Designing a minibinder against an importin N-terminal domain

A phenylalanine sits at the very end of the target chain, its aromatic ring beside a patch of isoleucines, leucines and valine bordered by polar residues. This is the site on the target, an importin N-terminal domain-containing protein from Bilateria, that an 83-residue helical minibinder is modelled to occupy. All structures here are computed, and each effect comes from comparing predicted interfaces, with nothing measured.

Target sequence: MPVGGYFENMSWFPDEDGIRQTLDLLHNSQSTDTNVQRVVHEKLNELNNVPDFNKYLAFILTNAGSESDSTRSLSGLILKNNLKSHFKRCPPELISYIKDGCLRCISDSSPMIRSIVGILITTIVTSDGIQNWPELLCNF

Starting binder: SRAINLLYVRANIVRELPKEKIILKAILKNLERLQKDKSIKDPIIKRKIKKHAKIIRDFLYGGVSEITKKEIDELIELIKSLQ

Predicted complex (target, then binder):
Amino acid sequence: MPVGGYFENMSWFPDEDGIRQTLDLLHNSQSTDTNVQRVVHEKLNELNNVPDFNKYLAFILTNAGSESDSTRSLSGLILKNNLKSHFKRCPPELISYIKDGCLRCISDSSPMIRSIVGILITTIVTSDGIQNWPELLCNF
Amino acid sequence: SRAINLLYVRANIVRELPKEKIILKAILKNLERLQKDKSIKDPIIKRKIKKHAKIIRDFLYGGVSEITKKEIDELIELIKSLQ
């Protein structure tokens, strides 16, 4: 288990190719072509249990300000479903990453992004308990 | 009156800051799960959970115009006691 204290003090940062692939999936999932939608949904089902995929979803929701609100919101909804289904499989560092992003975006100027962040916060709290997220309470 | 205006300002601040509503909704869902949790046996704790769930629900959905800072502080103390 390679764990570097120096590396761990820096937030996970996405690879550009991983961002592009994830965005392509998100854009294609919004296609009106039923065959494209089916292929993408099958691919998303395969990726939804892969922790790095969930980090890309979180990054797009919380950091990709140049992307449309609809794309960012869809990223957050897929992430929410993965958390709700398989919270115990999520590595603690993924959960910490998502928590940090949620706190940064809880006051986002977009009502759509705030709504998705609220859904994620509720999902984490109902899965882990509010007592395990003291930073959320400090924001009162 | 002046007292009524102060209460409206406090309620408006909470309602106008969507962050607090988001957090209160999450807390409410957690409290609702805890009401069904049979491992919680202390009747004082169970009563506090029910009380604060009602306070939050009435504020978010029941037309109550405010939650006071004291009620929020008591809620936070309840949550800390559950650790």

The binder faces the site with its second and fourth helices. Mutations are always in the binder, and each trial builds on the running best and is judged against it.

Q: Binder Ile23, in the second helix, rests against target Ile106, Leu136, Asn139 and Phe140, while Ile72, in the fourth, touches Phe140. What do I23L and I72K do together?

A: They are predicted to diminish binding. The binder shifts, and Leu23 keeps the old contacts except Phe140, which Lys72 still touches. Leucine's different branching may fit less well, or the new charge may be unwelcome beside the ring. The pair is dropped.

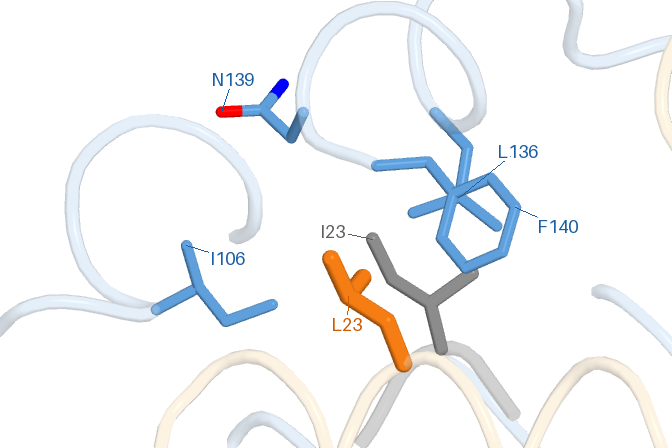
I23L beside target Ile106, Leu136, Asn139 and Phe140, with the old side chain gray, the new one orange and the target's residues blue. In every panel, a dashed line is a polar contact in that particular model; some don't hold up in repeat predictions, and the text doesn't count them.

Q: Binder Arg33, in the second helix, hydrogen bonds to the backbone of target Thr126. How does R33K fare?

A: It is a far better predicted binder and becomes the running best. Lys33 keeps the bond, and binder Asn30 gains one to the backbone of target Ile130. Lysine's slimmer tip may let the helix settle closer.

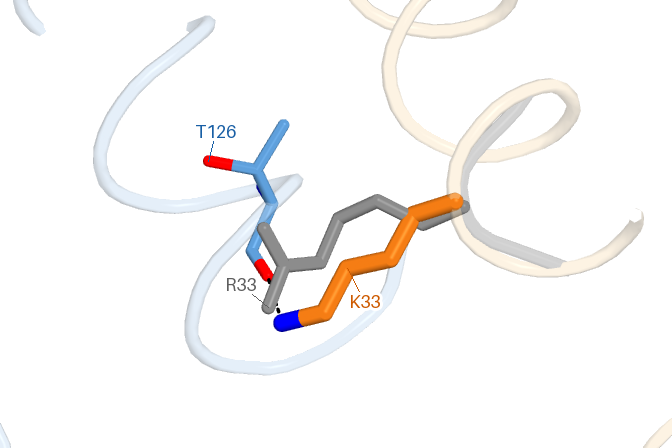
R33K near target Thr126.

Q: Binder Ile79, in the fourth helix, packs against target Ile130, Gln131 and Leu137. What comes of I79Y?

A: Predicted binding is about the same, so Ile79 stays. In a shifted pose, Tyr79 touches target Gly129, Ile130 and Gln131. Binder Ile27 and Ile72 pick up Leu137, while Lys19 loses its hydrogen bond to the backbone of target Asn139. The gains and losses seem to cancel.

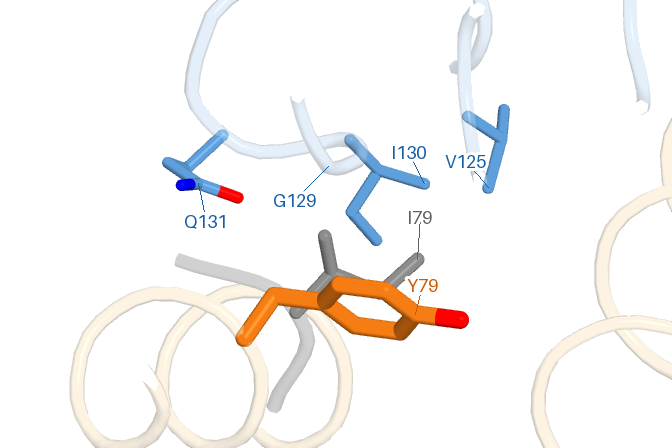
I79Y with target Val125, Gly129, Ile130 and Gln131, the old binder laid onto the new pose.

Q: In the running best, binder Ile72 has no steady target contact, and Ile79 lies against Ile130, Gln131 and Leu137. What about I72F with I79M?

A: The result is a poorer predicted binder and is set aside. The pose shifts, Phe72 finds no steady partner, and Met79 retains only Ile130. Flexible methionine may fill this spot less well, though either mutation could be responsible.

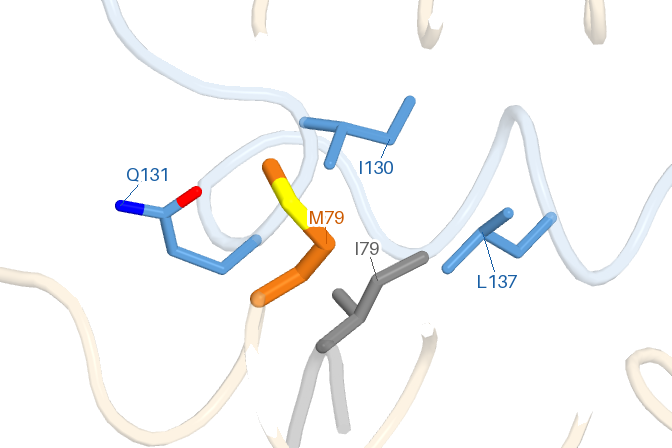
I79M among target Ile130, Gln131 and Leu137.

Q: In the binder's second helix, Ile22 touches target Ile106, and Ile27 touches Ile130 and Phe140. What follows from I22M and I27S?

A: Predicted binding diminishes sharply, and both isoleucines stay. The binder can no longer be placed reliably, so its contacts cannot be read. Small, polar serine would plausibly leave a hydrophobic gap, but the methionine may contribute too.

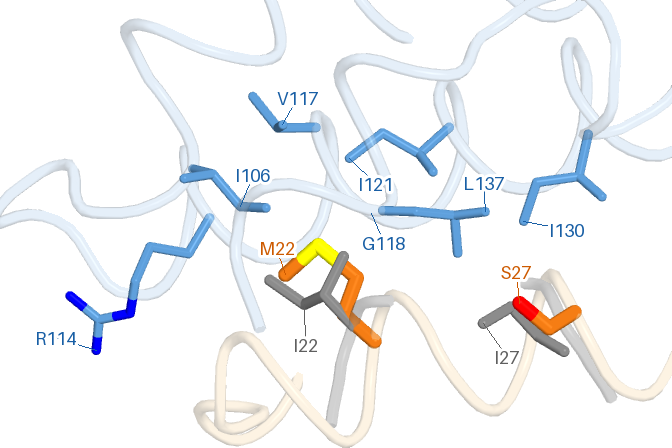
I22M and I27S, with target residues including Ile106, Ile121, Ile130 and Leu137.

Q: Binder Leu24, also in the second helix, leans on target Phe140, as does Ile27, which reaches Ile130 as well. How do L24E and I27D perform?

A: They make a far poorer predicted binder and are discarded. The binder adopts a different pose, with Glu24 only grazing Phe140 and Asp27 lacking steady contact. Carboxylates are costly to withdraw from water, which probably keeps them off this nonpolar surface.

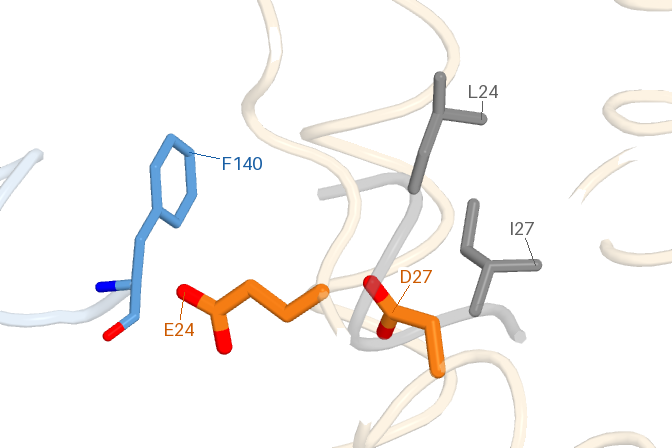
I27D and L24E with target Phe140, the old binder laid onto the new pose.

Q: Binder Lys19, early in the second helix, packs against target Ile106 and Asn139 and hydrogen bonds to the Asn139 backbone. Gln83, the binder's last residue, touches target Gln131. What is the effect of K19R with Q83M?

A: This pair is predicted to diminish binding and is not kept. Arg19 preserves the bond and the Ile106 contact but stops packing against Asn139, while Met83 still touches Gln131. Arginine's broader tip may sit less snugly, though methionine's lack of a polar amide could also matter.

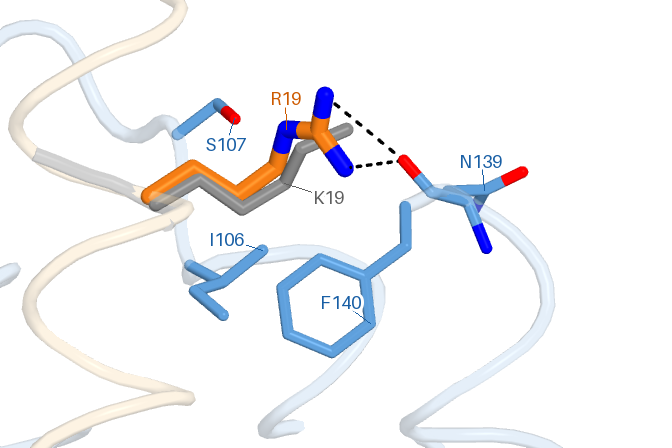
K19R beside target Ile106, Ser107, Asn139 and Phe140.

Q: Binder Lys29, in the second helix, lies against target Thr122. What does K29L do?

A: It gives a poorer predicted binder, so the running best stands. Leu29 only brushes Thr122 and Thr126. Binder Ala26 also loses contact with Thr122, and Lys19 loses its bond to Asn139. A bulky, branched side chain here may disturb how the helix sits.

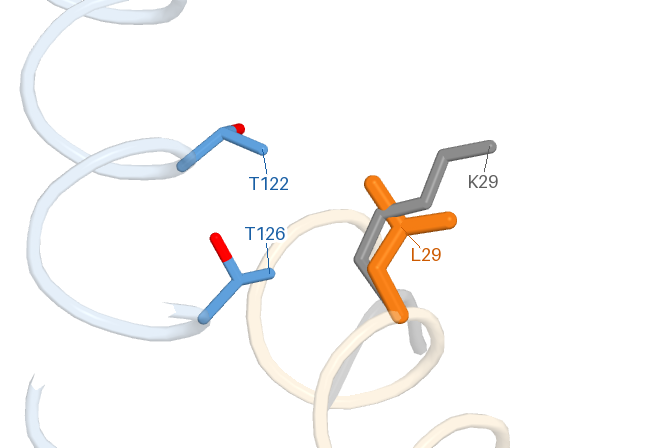
K29L near target Thr122 and Thr126.

Q: Binder Leu24 touches target Phe140, and Asn30 packs against Val125 and Ile130 while bonding to the Ile130 backbone. What happens with L24I and N30H?

A: A large drop in predicted binding rules them out. Ile24 loses steady contact with the target. His30 keeps the bond and Val125 but trades its packing on Ile130 for Gly129, and Lys19 loses its bond to Asn139. Shape probably matters at one or both positions, since isoleucine is as hydrophobic as leucine.

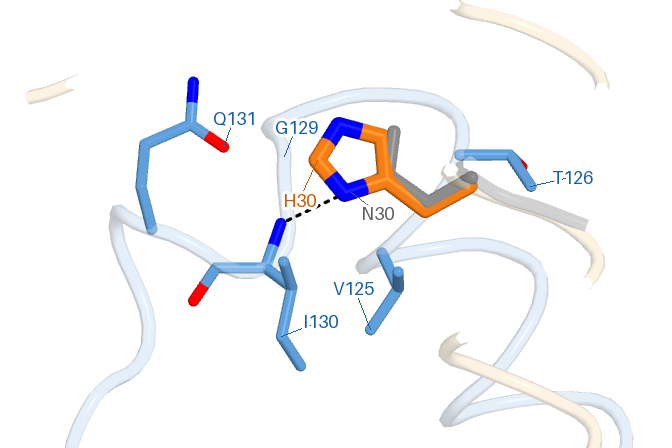
N30H with target Val125, Thr126, Gly129, Ile130 and Gln131.

Q: Binder Ile23 nestles among target Ile106, Leu136, Asn139 and Phe140. How does I23Y fare?

A: It is predicted to diminish binding, and Ile23 remains. The binder takes a different pose, with Tyr23 against Ile130, Leu136 and Leu137. The ring seems too large for the original niche, which may also have suited leucine less well than isoleucine.

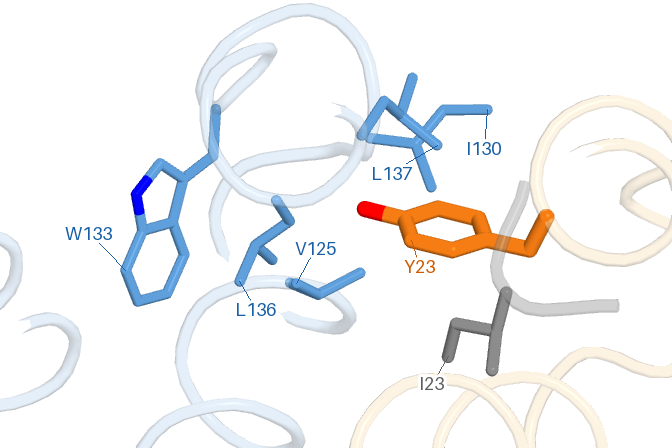
I23Y with target Val125, Ile130, Trp133, Leu136 and Leu137, the old binder laid onto the new pose.

Q: Binder Ile27 bridges target Ile130 and Phe140. What does I27E do by itself?

A: It yields a far poorer predicted binder and is dropped. No dependable pose emerges. Together with the serine and aspartate trials, this suggests that position 27 needs a hydrophobic side chain to cover its nonpolar partners.

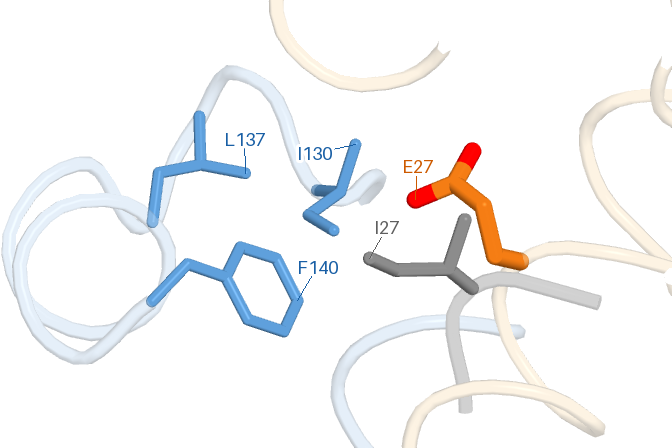
I27E with target Ile130, Leu137 and Phe140.

Q: Binder Val9, in the first helix, has no steady target contact, and Lys29 touches target Thr122. What comes of V9S with K29A?

A: The pair is predicted to boost binding, and both mutations join the running best. Ser9 still has no steady contact, Ala29 only skims Thr122 and Thr126, and binder Lys33 now packs against Thr126. Alanine favors helices and may leave room that leucine did not, but the gain cannot be assigned to either mutation alone.

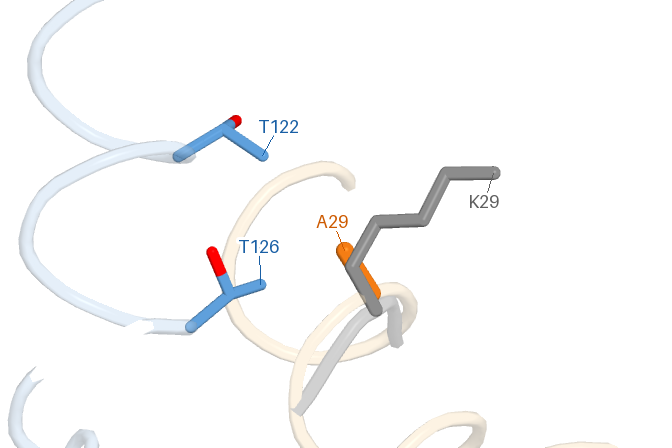
K29A near target Thr122 and Thr126.

Q: Binder Pro18, in the loop before the second helix, makes no steady contact with the target. What is the effect of P18E?

A: Predicted binding falls steeply, so the proline stays. Glu18 has no steady partner either, but the pose shifts. Binder Lys19 loses its bond to Asn139, and Ile23 loses Ile106 and Asn139. Proline's rigid ring may hold the start of the helix in position.

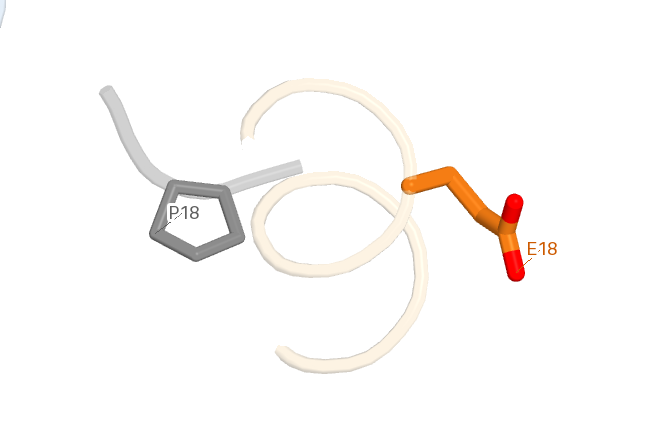
P18E, the old binder laid onto the new pose, with no target residue close enough to draw.

Q: Binder Lys46, in the third helix, has no steady target contact. How does K46R perform?

A: Predicted binding is essentially unchanged, and Lys46 is retained. Arg46 also stays clear of the target, so swapping one positive side chain for another probably matters little here.

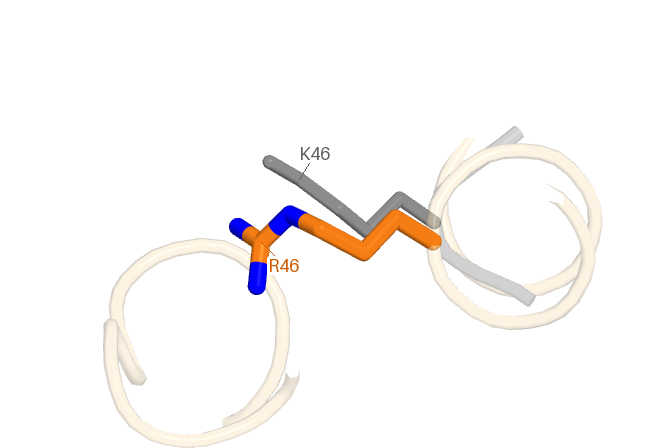
K46R, with no target residue close enough to draw.

Q: Binder Lys19 packs against target Ile106 and Asn139 and bonds to the Asn139 backbone. In the running best, Gln83 both touches Gln131 and bonds to its backbone. What follows from K19G and Q83N?

A: The design is a much poorer predicted binder and is not carried forward. The pose shifts, Gly19 hardly reaches Ile106, and the shorter Asn83 touches Gln131 without bonding. Losing hydrogen bonds at both ends of the interface is a likely cause, though each mutation's share is unknown.

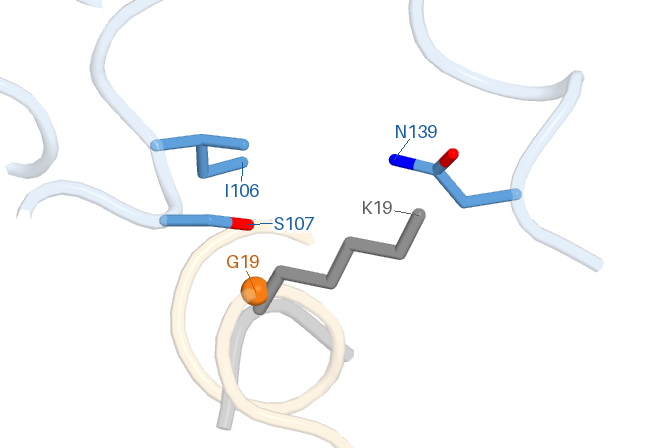
K19G near target Ile106, Ser107 and Asn139.

Q: Binder Glu16, in a loop, grazes target Arg114, and Leu24 rests on Phe140. What do E16W and L24S do?

A: They are predicted to diminish binding greatly, and neither is kept. Trp16 only grazes Arg114, Ser24 makes scant contact with Phe140, and the binder's tail loosens from Gln131. Every replacement of Leu24 has weakened the Phe140 contact, a plausible cause, although each came with a second mutation.

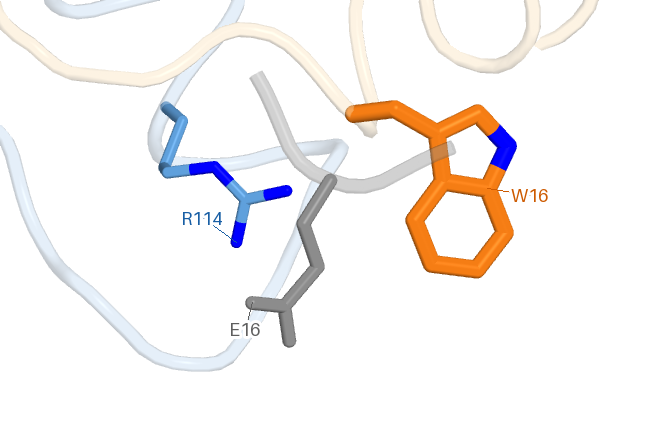
E16W near target Arg114.

Q: Binder Leu82, at the end of the fourth helix, packs against target Gln131. What happens with L82N?

A: A poorer predicted binder results, and Leu82 stays. Asn82 makes no steady contact, the pose shifts, and binder Ala26 loses target Ile121. Leucine's nonpolar bulk probably helps seat this end of the helix.

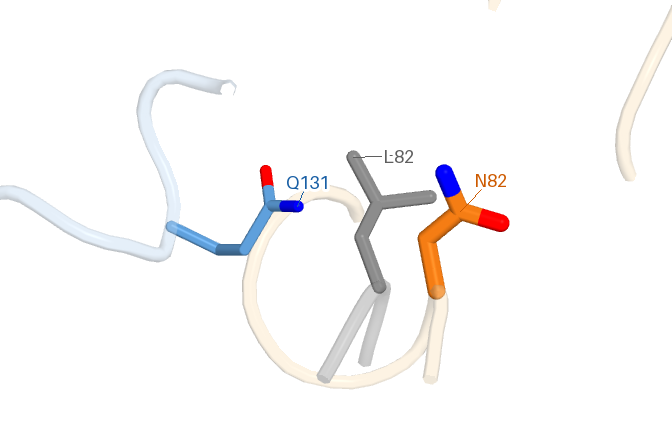
L82N near target Gln131.

The best design overall carries V9S, K29A and R33K. It is a far better predicted binder than the start, and its interface is modelled with confidence.

Final binder: SRAINLLYSRANIVRELPKEKIILKAILANLEKLQKDKSIKDPIIKRKIKKHAKIIRDFLYGGVSEITKKEIDELIELIKSLQ

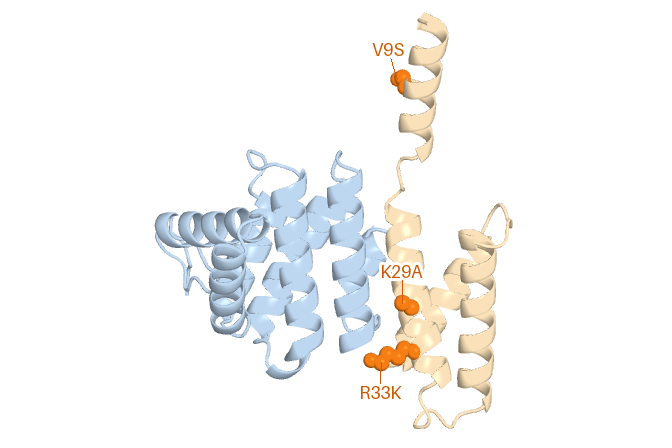
The final complex, with the target pale blue, the binder pale orange and the side chains that differ from the start as orange spheres.

The predictions favor a hydrophobic core of well-fitted shapes on the binder's second helix. Ile23 sits among target Ile106, Leu136, Asn139 and Phe140, and Ile27 spans Ile130 and Phe140. Leu24 adds cover on Phe140, Ile22 meets Ile106, and little Ala26 lies against Ile121, Thr122 and Val125. On the fourth helix, position 79 takes isoleucine or tyrosine about equally well, and leucine is preferred to asparagine at 82, beside target Gln131.

Around that core, the predictions favor polar residues that reach the target's backbone: Lys19 to Asn139, Asn30 to Ile130, Gln83 to Gln131, and lysine rather than arginine at 33 to Thr126. They also favor keeping Pro18 and, more tentatively, alanine at 29 together with serine at 9. They argue against charged or small polar side chains facing Phe140, especially at 27, and against tyrosine at 23 or leucine at 29.